Engineer: The target is ketohexokinase from Gammaproteobacteria.

Target sequence: MISDPAESVRAHPAGSVLGVGIAVLDLVNEVEVYPAEDDEVRALALRRVRGGNVTNSLAVLSQLGHPCRWVGTLGDDAAADLILDDLAGHGIEARDAVRVPGGTTPTSSILLSRAGGSRTIVHFRDLPELSAEDFGRVSLAGLARVHFEGRNPQETARMIRRVREEAPEVPISVELEKHRPGIEALLHGPQVLLASRAYAHAVGFEDPDAFLEDLLMHSDARLCVVARGAEGAAFLERGGHVQRVPAYVPTRVVDTLGAGDVFNAGVIHGLLEDLPAAEAVEQAVKLAGLKCGHPGIVTERASPPISDRT

Starting minibinder: MTKEERLAYNSRVIHGFEIRLDSLLIQIGMAQVKIEDGNTPALEAELAALQQRSADVAAEFDRTYERFLAQNRQ

Predicted complex (target, then binder):
């Protein structure tokens, strides 16, 4: 972990970024060829990866020098311990996390096939998400921003309302990825909405201009942003007009996993640096593009054998 | 220390290197973004320092990983 603010991205004097969202433990088995039903194959590699869109963005923000805190629910199990260790390793404070007694942390079992390039995911989730009552016990002191995953709409809307009422000086951002029943309640209170192309499509828009105008009109936001993948991004500030930012295309696209979370972190970083929206979005597009051009760390080299029984 | 405790410790150490290298990747990316927006000698120095630190951490990671493999052969 980089902790020398004088030689890297300048450490911020303002408060912490509080992120609210789910955490998931992904168990990724890489196989040569996708197995037939009832078959048994030996994995080439096994990786344990912390997931969750907000936790991924917080990791990037922490790496860029921002103090970060996370709150959400975890089970009462070994997967929760692994997630907490990962967050601590990223310098993300998670003491407010709610351990649900007898609960099971969300997990994904993932088969990643080299030969076919396929990814098969079995997701397990049986854990309540953070309640507004539990959020009510979280201190709002010393915050530079609260960033919410756009999920759990009734409870999240109550959390947003609390922040607006008790800490009105603290900016709020919300990520909008999936169109969930009742999600429109999350449009009231945040100053910044970060939407995916999938969200725009799910609510009936192909044109980013029309989408952003509609989103801003039906929200309290000051800034609405839509990530557009290979087409870059677009944004709209209240009182302005839609602006488009072209994609940054690396020489070689290697890995697009988590690019949306890197983009969102890049926008939030730029806003924390007091950049104009155009510069924040432009910087975020470039950071996400550069990230896609770099290979991940090779797991088979990075992990010693855990057991010799397999 | 038991075998299970040693393997768990080794796994945490390896994970720590992965986090450090990923962090340096992000910082290198941001430095490159800033250079494209308006290069300065200070930004060039920052990028070079980050790249050197990344190489140093990667070398330390390789040595540590080899040591853990040797332990597992015993």

Analyst: All structures and binding outcomes here are computer predictions, not measurements.

Engineer: The first step is R53W, in the binder's second helix. What happens?

Analyst: Predicted affinity decreases. Arg53 has no lasting contact with the target, yet with tryptophan there the binder cannot be placed reliably. The contacts don't explain why. The starting sequence remains the working design.

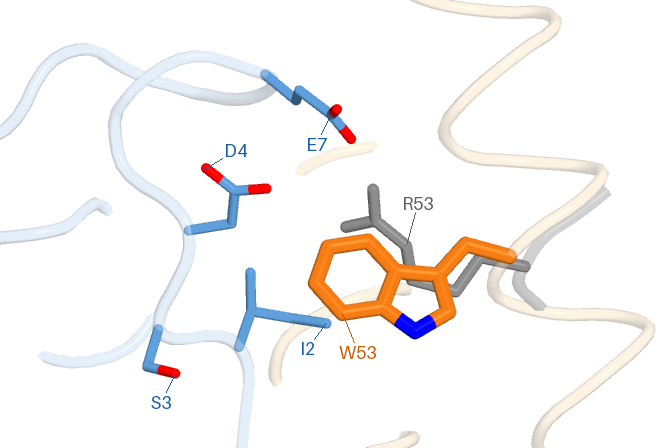
R53W overlaid on the earlier pose near target Ile2, Ser3, Asp4 and Glu7, with the old side chain gray, the new orange and target residues blue. These views use one predicted model apiece and draw its polar contacts as dashes; only those that persist from model to model count as bonds in the text.

Engineer: What about L21V, in the first helix?

Analyst: Predicted binding is about the same. The pose shifts, but valine rests against target Ile297 as leucine does, suggesting that either hydrophobic side chain serves. Leu21 stays.

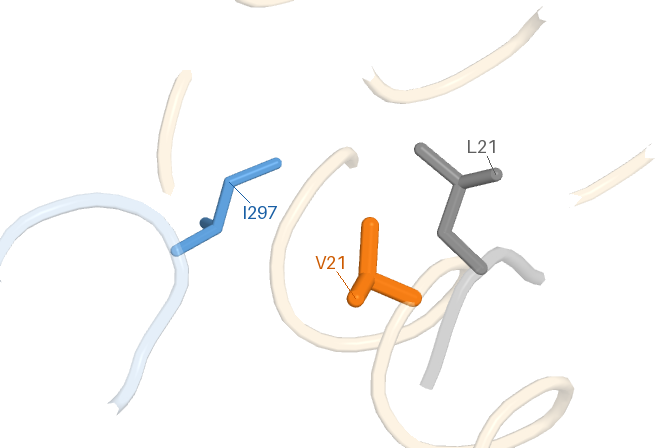
L21V beside target Ile297.

Engineer: And I26V+E46Q, one replacement in each helix?

Analyst: The pair is computed to be roughly neutral and isn't kept. Binder Ile26 nestles among target Val60, Gln63, Leu64 and Lys291; valine, one carbon smaller, reaches all but Val60. Neither glutamate nor glutamine at 46 engages the target steadily.

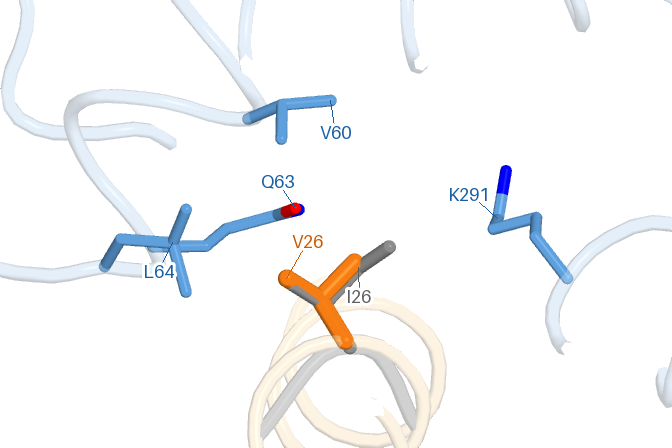
I26V among target Val60, Gln63, Leu64 and Lys291.

Engineer: How does F61Y, in the second helix, fare?

Analyst: Predicted affinity hardly moves, so Phe61 stays. Phenylalanine only grazes target Arg301, whereas tyrosine lies against it. However, the pose shifts and binder Asp62 loses its salt bridge to that arginine, so the effects may cancel.

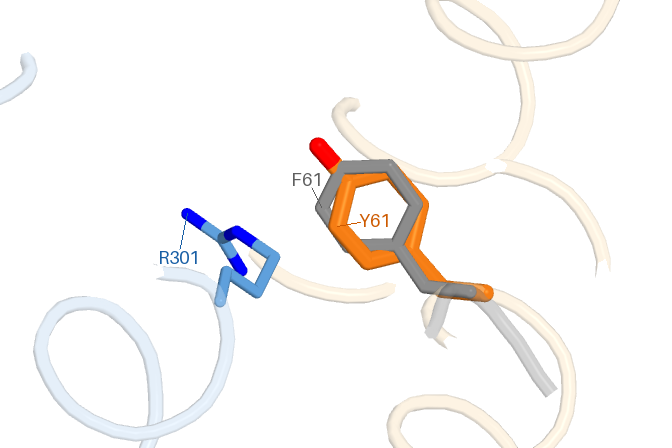
F61Y beside target Arg301, with the old binder overlaid on the new pose.

Engineer: What does I26F do?

Analyst: It brings a large predicted loss and is dropped. Isoleucine's fit against target Val60, Gln63, Leu64 and Lys291 gives way to an uncertain binding mode. Since valine is tolerated here, the likely problem is a rigid ring too bulky for the space.

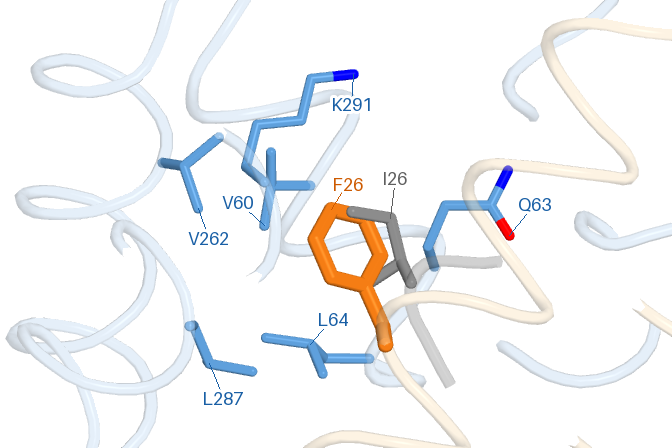
I26F with target Val60, Gln63, Leu64, Val262, Leu287 and Lys291.

Engineer: Next is D22T+L24A, both in the first helix.

Analyst: That variant is less likely to bind, by the model, and has no dependable pose. Binder Asp22 hydrogen-bonds to target Gln63, while Leu24 has no steady target partner. Losing the carboxylate could matter, as could losing leucine's bulk within the binder, but this step can't separate them. Neither replacement is kept.

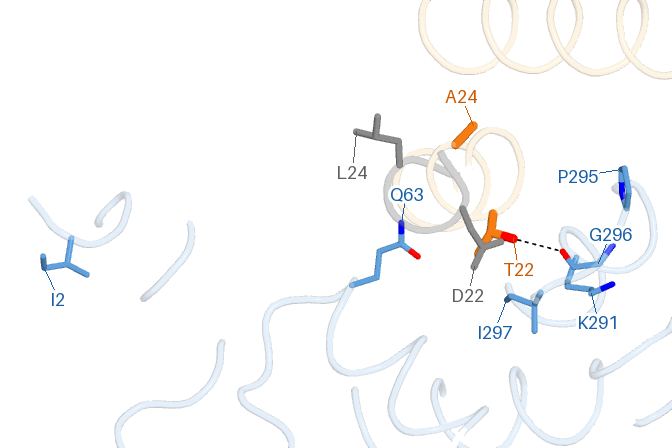
D22T+L24A with target Ile2, Gln63, Lys291, Pro295, Gly296 and Ile297.

Engineer: And Q27E+E36V, along the same helix?

Analyst: The pair is computed to be strongly unfavorable and is discarded. Binder Gln27 only brushes target Ile2 and Gln63, and Glu36 lightly touches target Tyr248 and Lys286. Afterward, no convincing pose emerges. Adding one negative charge and removing another may upset the electrostatics, but such faint contacts don't settle the cause.

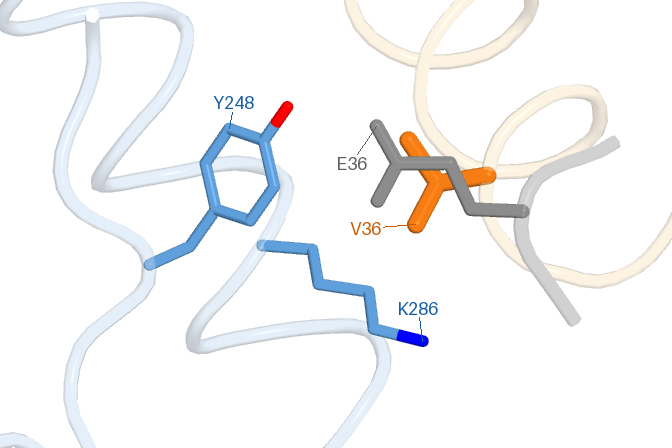
E36V near target Tyr248 and Lys286.

Engineer: What comes of S11E, early in the first helix?

Analyst: A predicted gain. Serine scarcely reaches target Arg48, whereas the longer, negatively charged glutamate forms a salt bridge with it, which probably accounts for the improvement. Glu11 joins the working design.

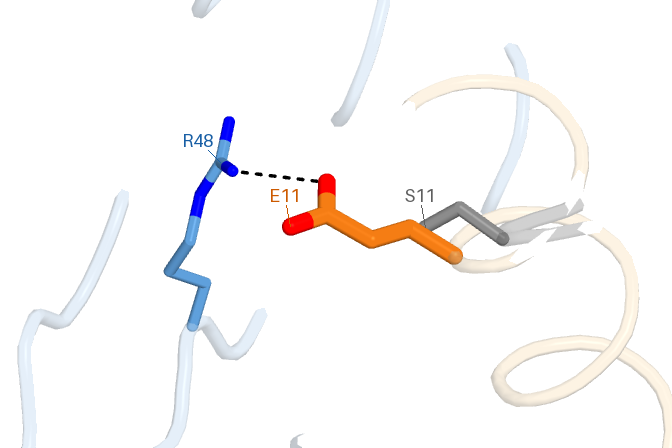
S11E beside target Arg48.

Engineer: Then G29L, farther along that helix?

Analyst: Predicted affinity increases, and Leu29 is carried forward. Glycine, lacking a side chain, only skims target Leu287 and Leu290. Leucine settles against target Leu290, Lys291 and His294, plausibly filling a gap, and it generally favors a helix more than glycine does. That apparently outweighs two losses: binder Asp22's salt bridge to target Lys291 and binder Met30's contact with target His269.

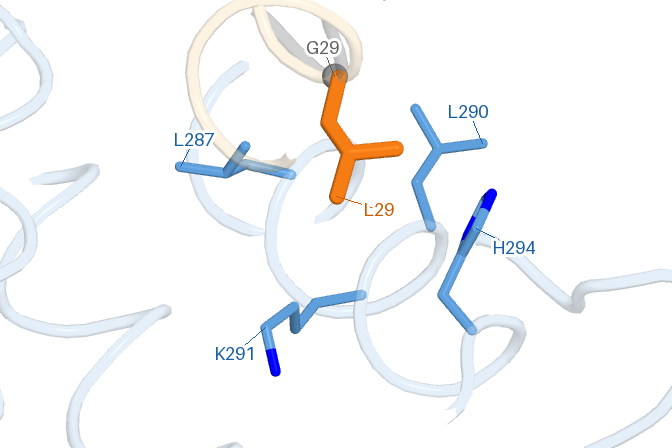
G29L with target Leu287, Leu290, Lys291 and His294.

Engineer: How about S23A+V33I, also in the first helix?

Analyst: Together they are computed to be favorable, and both enter the working design. Alanine, like serine, sits against target Gln63. Val33 contacts target Gln283 and Lys286, while isoleucine meets Lys286, Leu287 and Leu290, a more hydrophobic set. The pose shifts, and binder Gln27 gains a hydrogen bond to the backbone of target Gln63. Better nonpolar packing and alanine's helix preference may both help; neither replacement can be credited alone.

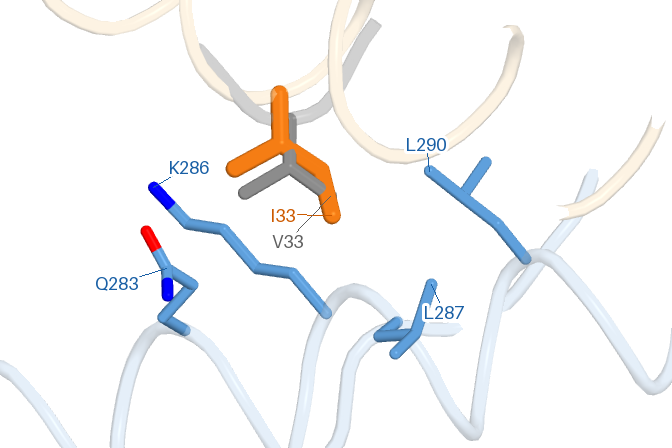
V33I with target Gln283, Lys286, Leu287 and Leu290.

Engineer: What follows from Q27Y?

Analyst: Predicted affinity decreases sharply, so Gln27 stays. Tyrosine keeps the hydrogen bond to target Gln63's backbone and adds packing against that residue. Elsewhere, binder Tyr65 gains a hydrogen bond to target Ala302's backbone, and binder Ile26 loses target Val60. That contact also disappears in the neutral I26V+E46Q step, so these changes don't explain so large a drop.

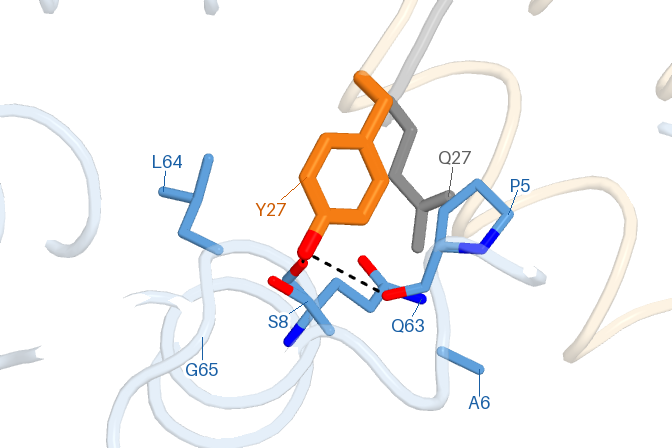
Q27Y with target Pro5, Ala6, Ser8, Gln63, Leu64 and Gly65.

Engineer: And E4A+I14V, toward the binder's amino terminus?

Analyst: There is no appreciable predicted change, and the pair isn't adopted. Position 4 has no steady target contact either way. Ile14 has none in the working design, while valine touches target Pro304 without evident benefit.

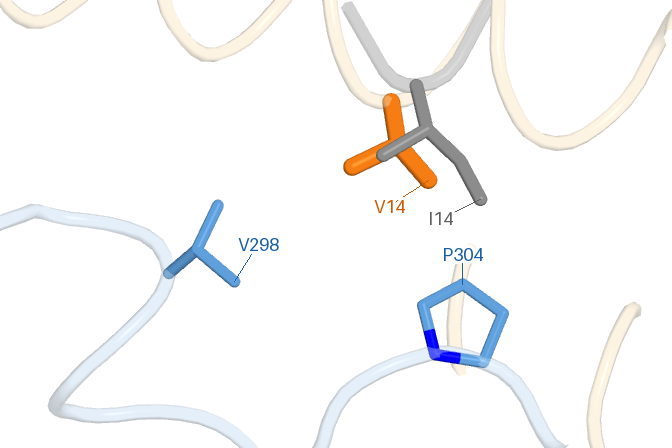
I14V near target Val298 and Pro304.

Engineer: What about L25Y+I33L, in the first helix?

Analyst: By the model, this variant is far less likely to bind. Tyrosine retains Leu25's packing against target Lys291 and His294, adding hydrogen bonds to His294 and the backbone of target Leu290. Leu33 meets the same target residues as isoleucine. But the pose shifts, and binder Ile26 loses target Val60, binder Leu29 loses target Lys291, and binder Asp37 loses its salt bridge to target Lys286. Either new shape might unseat the helix, and neither is kept.

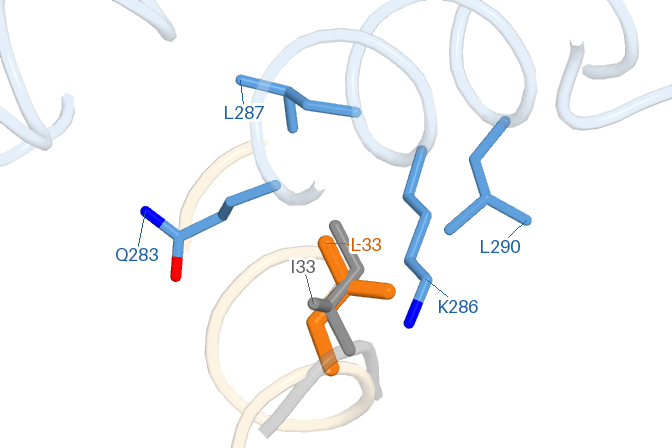
I33L with target Gln283, Lys286, Leu287 and Leu290.

Engineer: And G38R, in the loop between the helices?

Analyst: Computed binding is essentially level, so Gly38 stays. Neither residue holds a target contact. Binder Phe61 picks up target Ile297, perhaps offsetting the loss of binder Asp37's bridge to target Lys286 and binder Tyr65's contact with target Pro304.

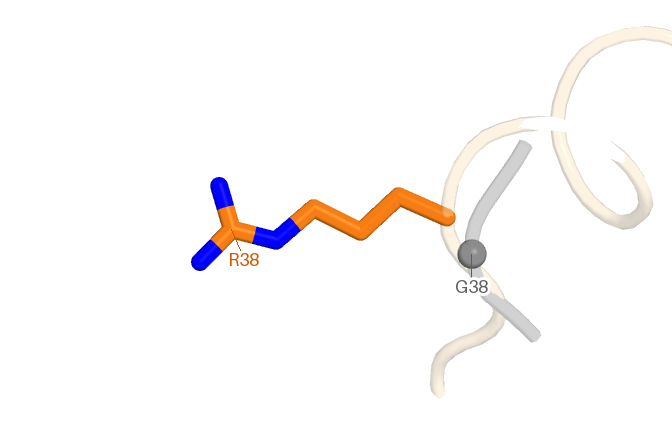
G38R, with no target residue near enough to draw.

Engineer: Which design comes out best overall?

Analyst: The one carrying S11E+S23A+G29L+V33I, with a large predicted gain over the start and a confidently modelled interface.

Final sequence: MTKEERLAYNERVIHGFEIRLDALLIQILMAQIKIEDGNTPALEAELAALQQRSADVAAEFDRTYERFLAQNRQ

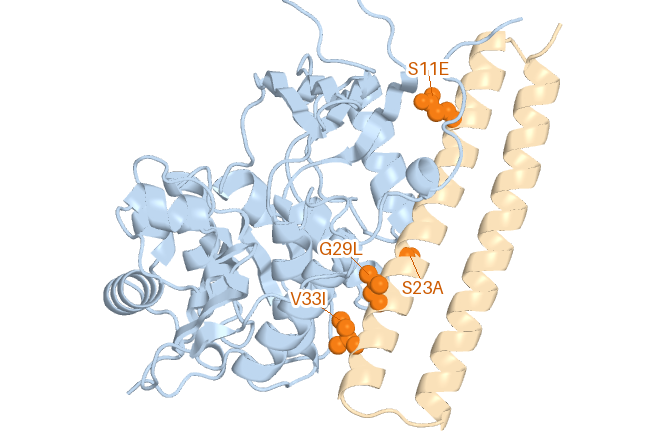
The final complex, with the target pale blue, the binder pale orange and side chains that differ from the start as orange spheres.

Engineer: So what does this target want from a binder?

Analyst: The predictions favor a first helix with a nonpolar face. Binder Ile26 and Met30 cover the patch around target Leu64, while binder Leu25, Leu29 and Ile33 follow the target from Lys286 to His294. Ile33 is favored together with a small Ala23. Binder Ile19 meets target Gly89 and His90, and either leucine or valine at 21 suits target Ile297.

Around that face, the model favors an acid at binder position 11 for target Arg48. Binder Asp37 and Asp62 likewise pair with target Lys286 and Arg301, though each bridge is lost in a neutral step. Binder His15 and Gln27 supply hydrogen bonds to target Asp86 and Gln63, respectively.

The predictions argue against the aromatic replacements I26F, Q27Y and R53W, and against the pairs D22T+L24A, Q27E+E36V and L25Y+I33L. They favor filling gaps with fitting aliphatic side chains and reaching a nearby opposite charge over simply adding bulk or hydrogen bonds.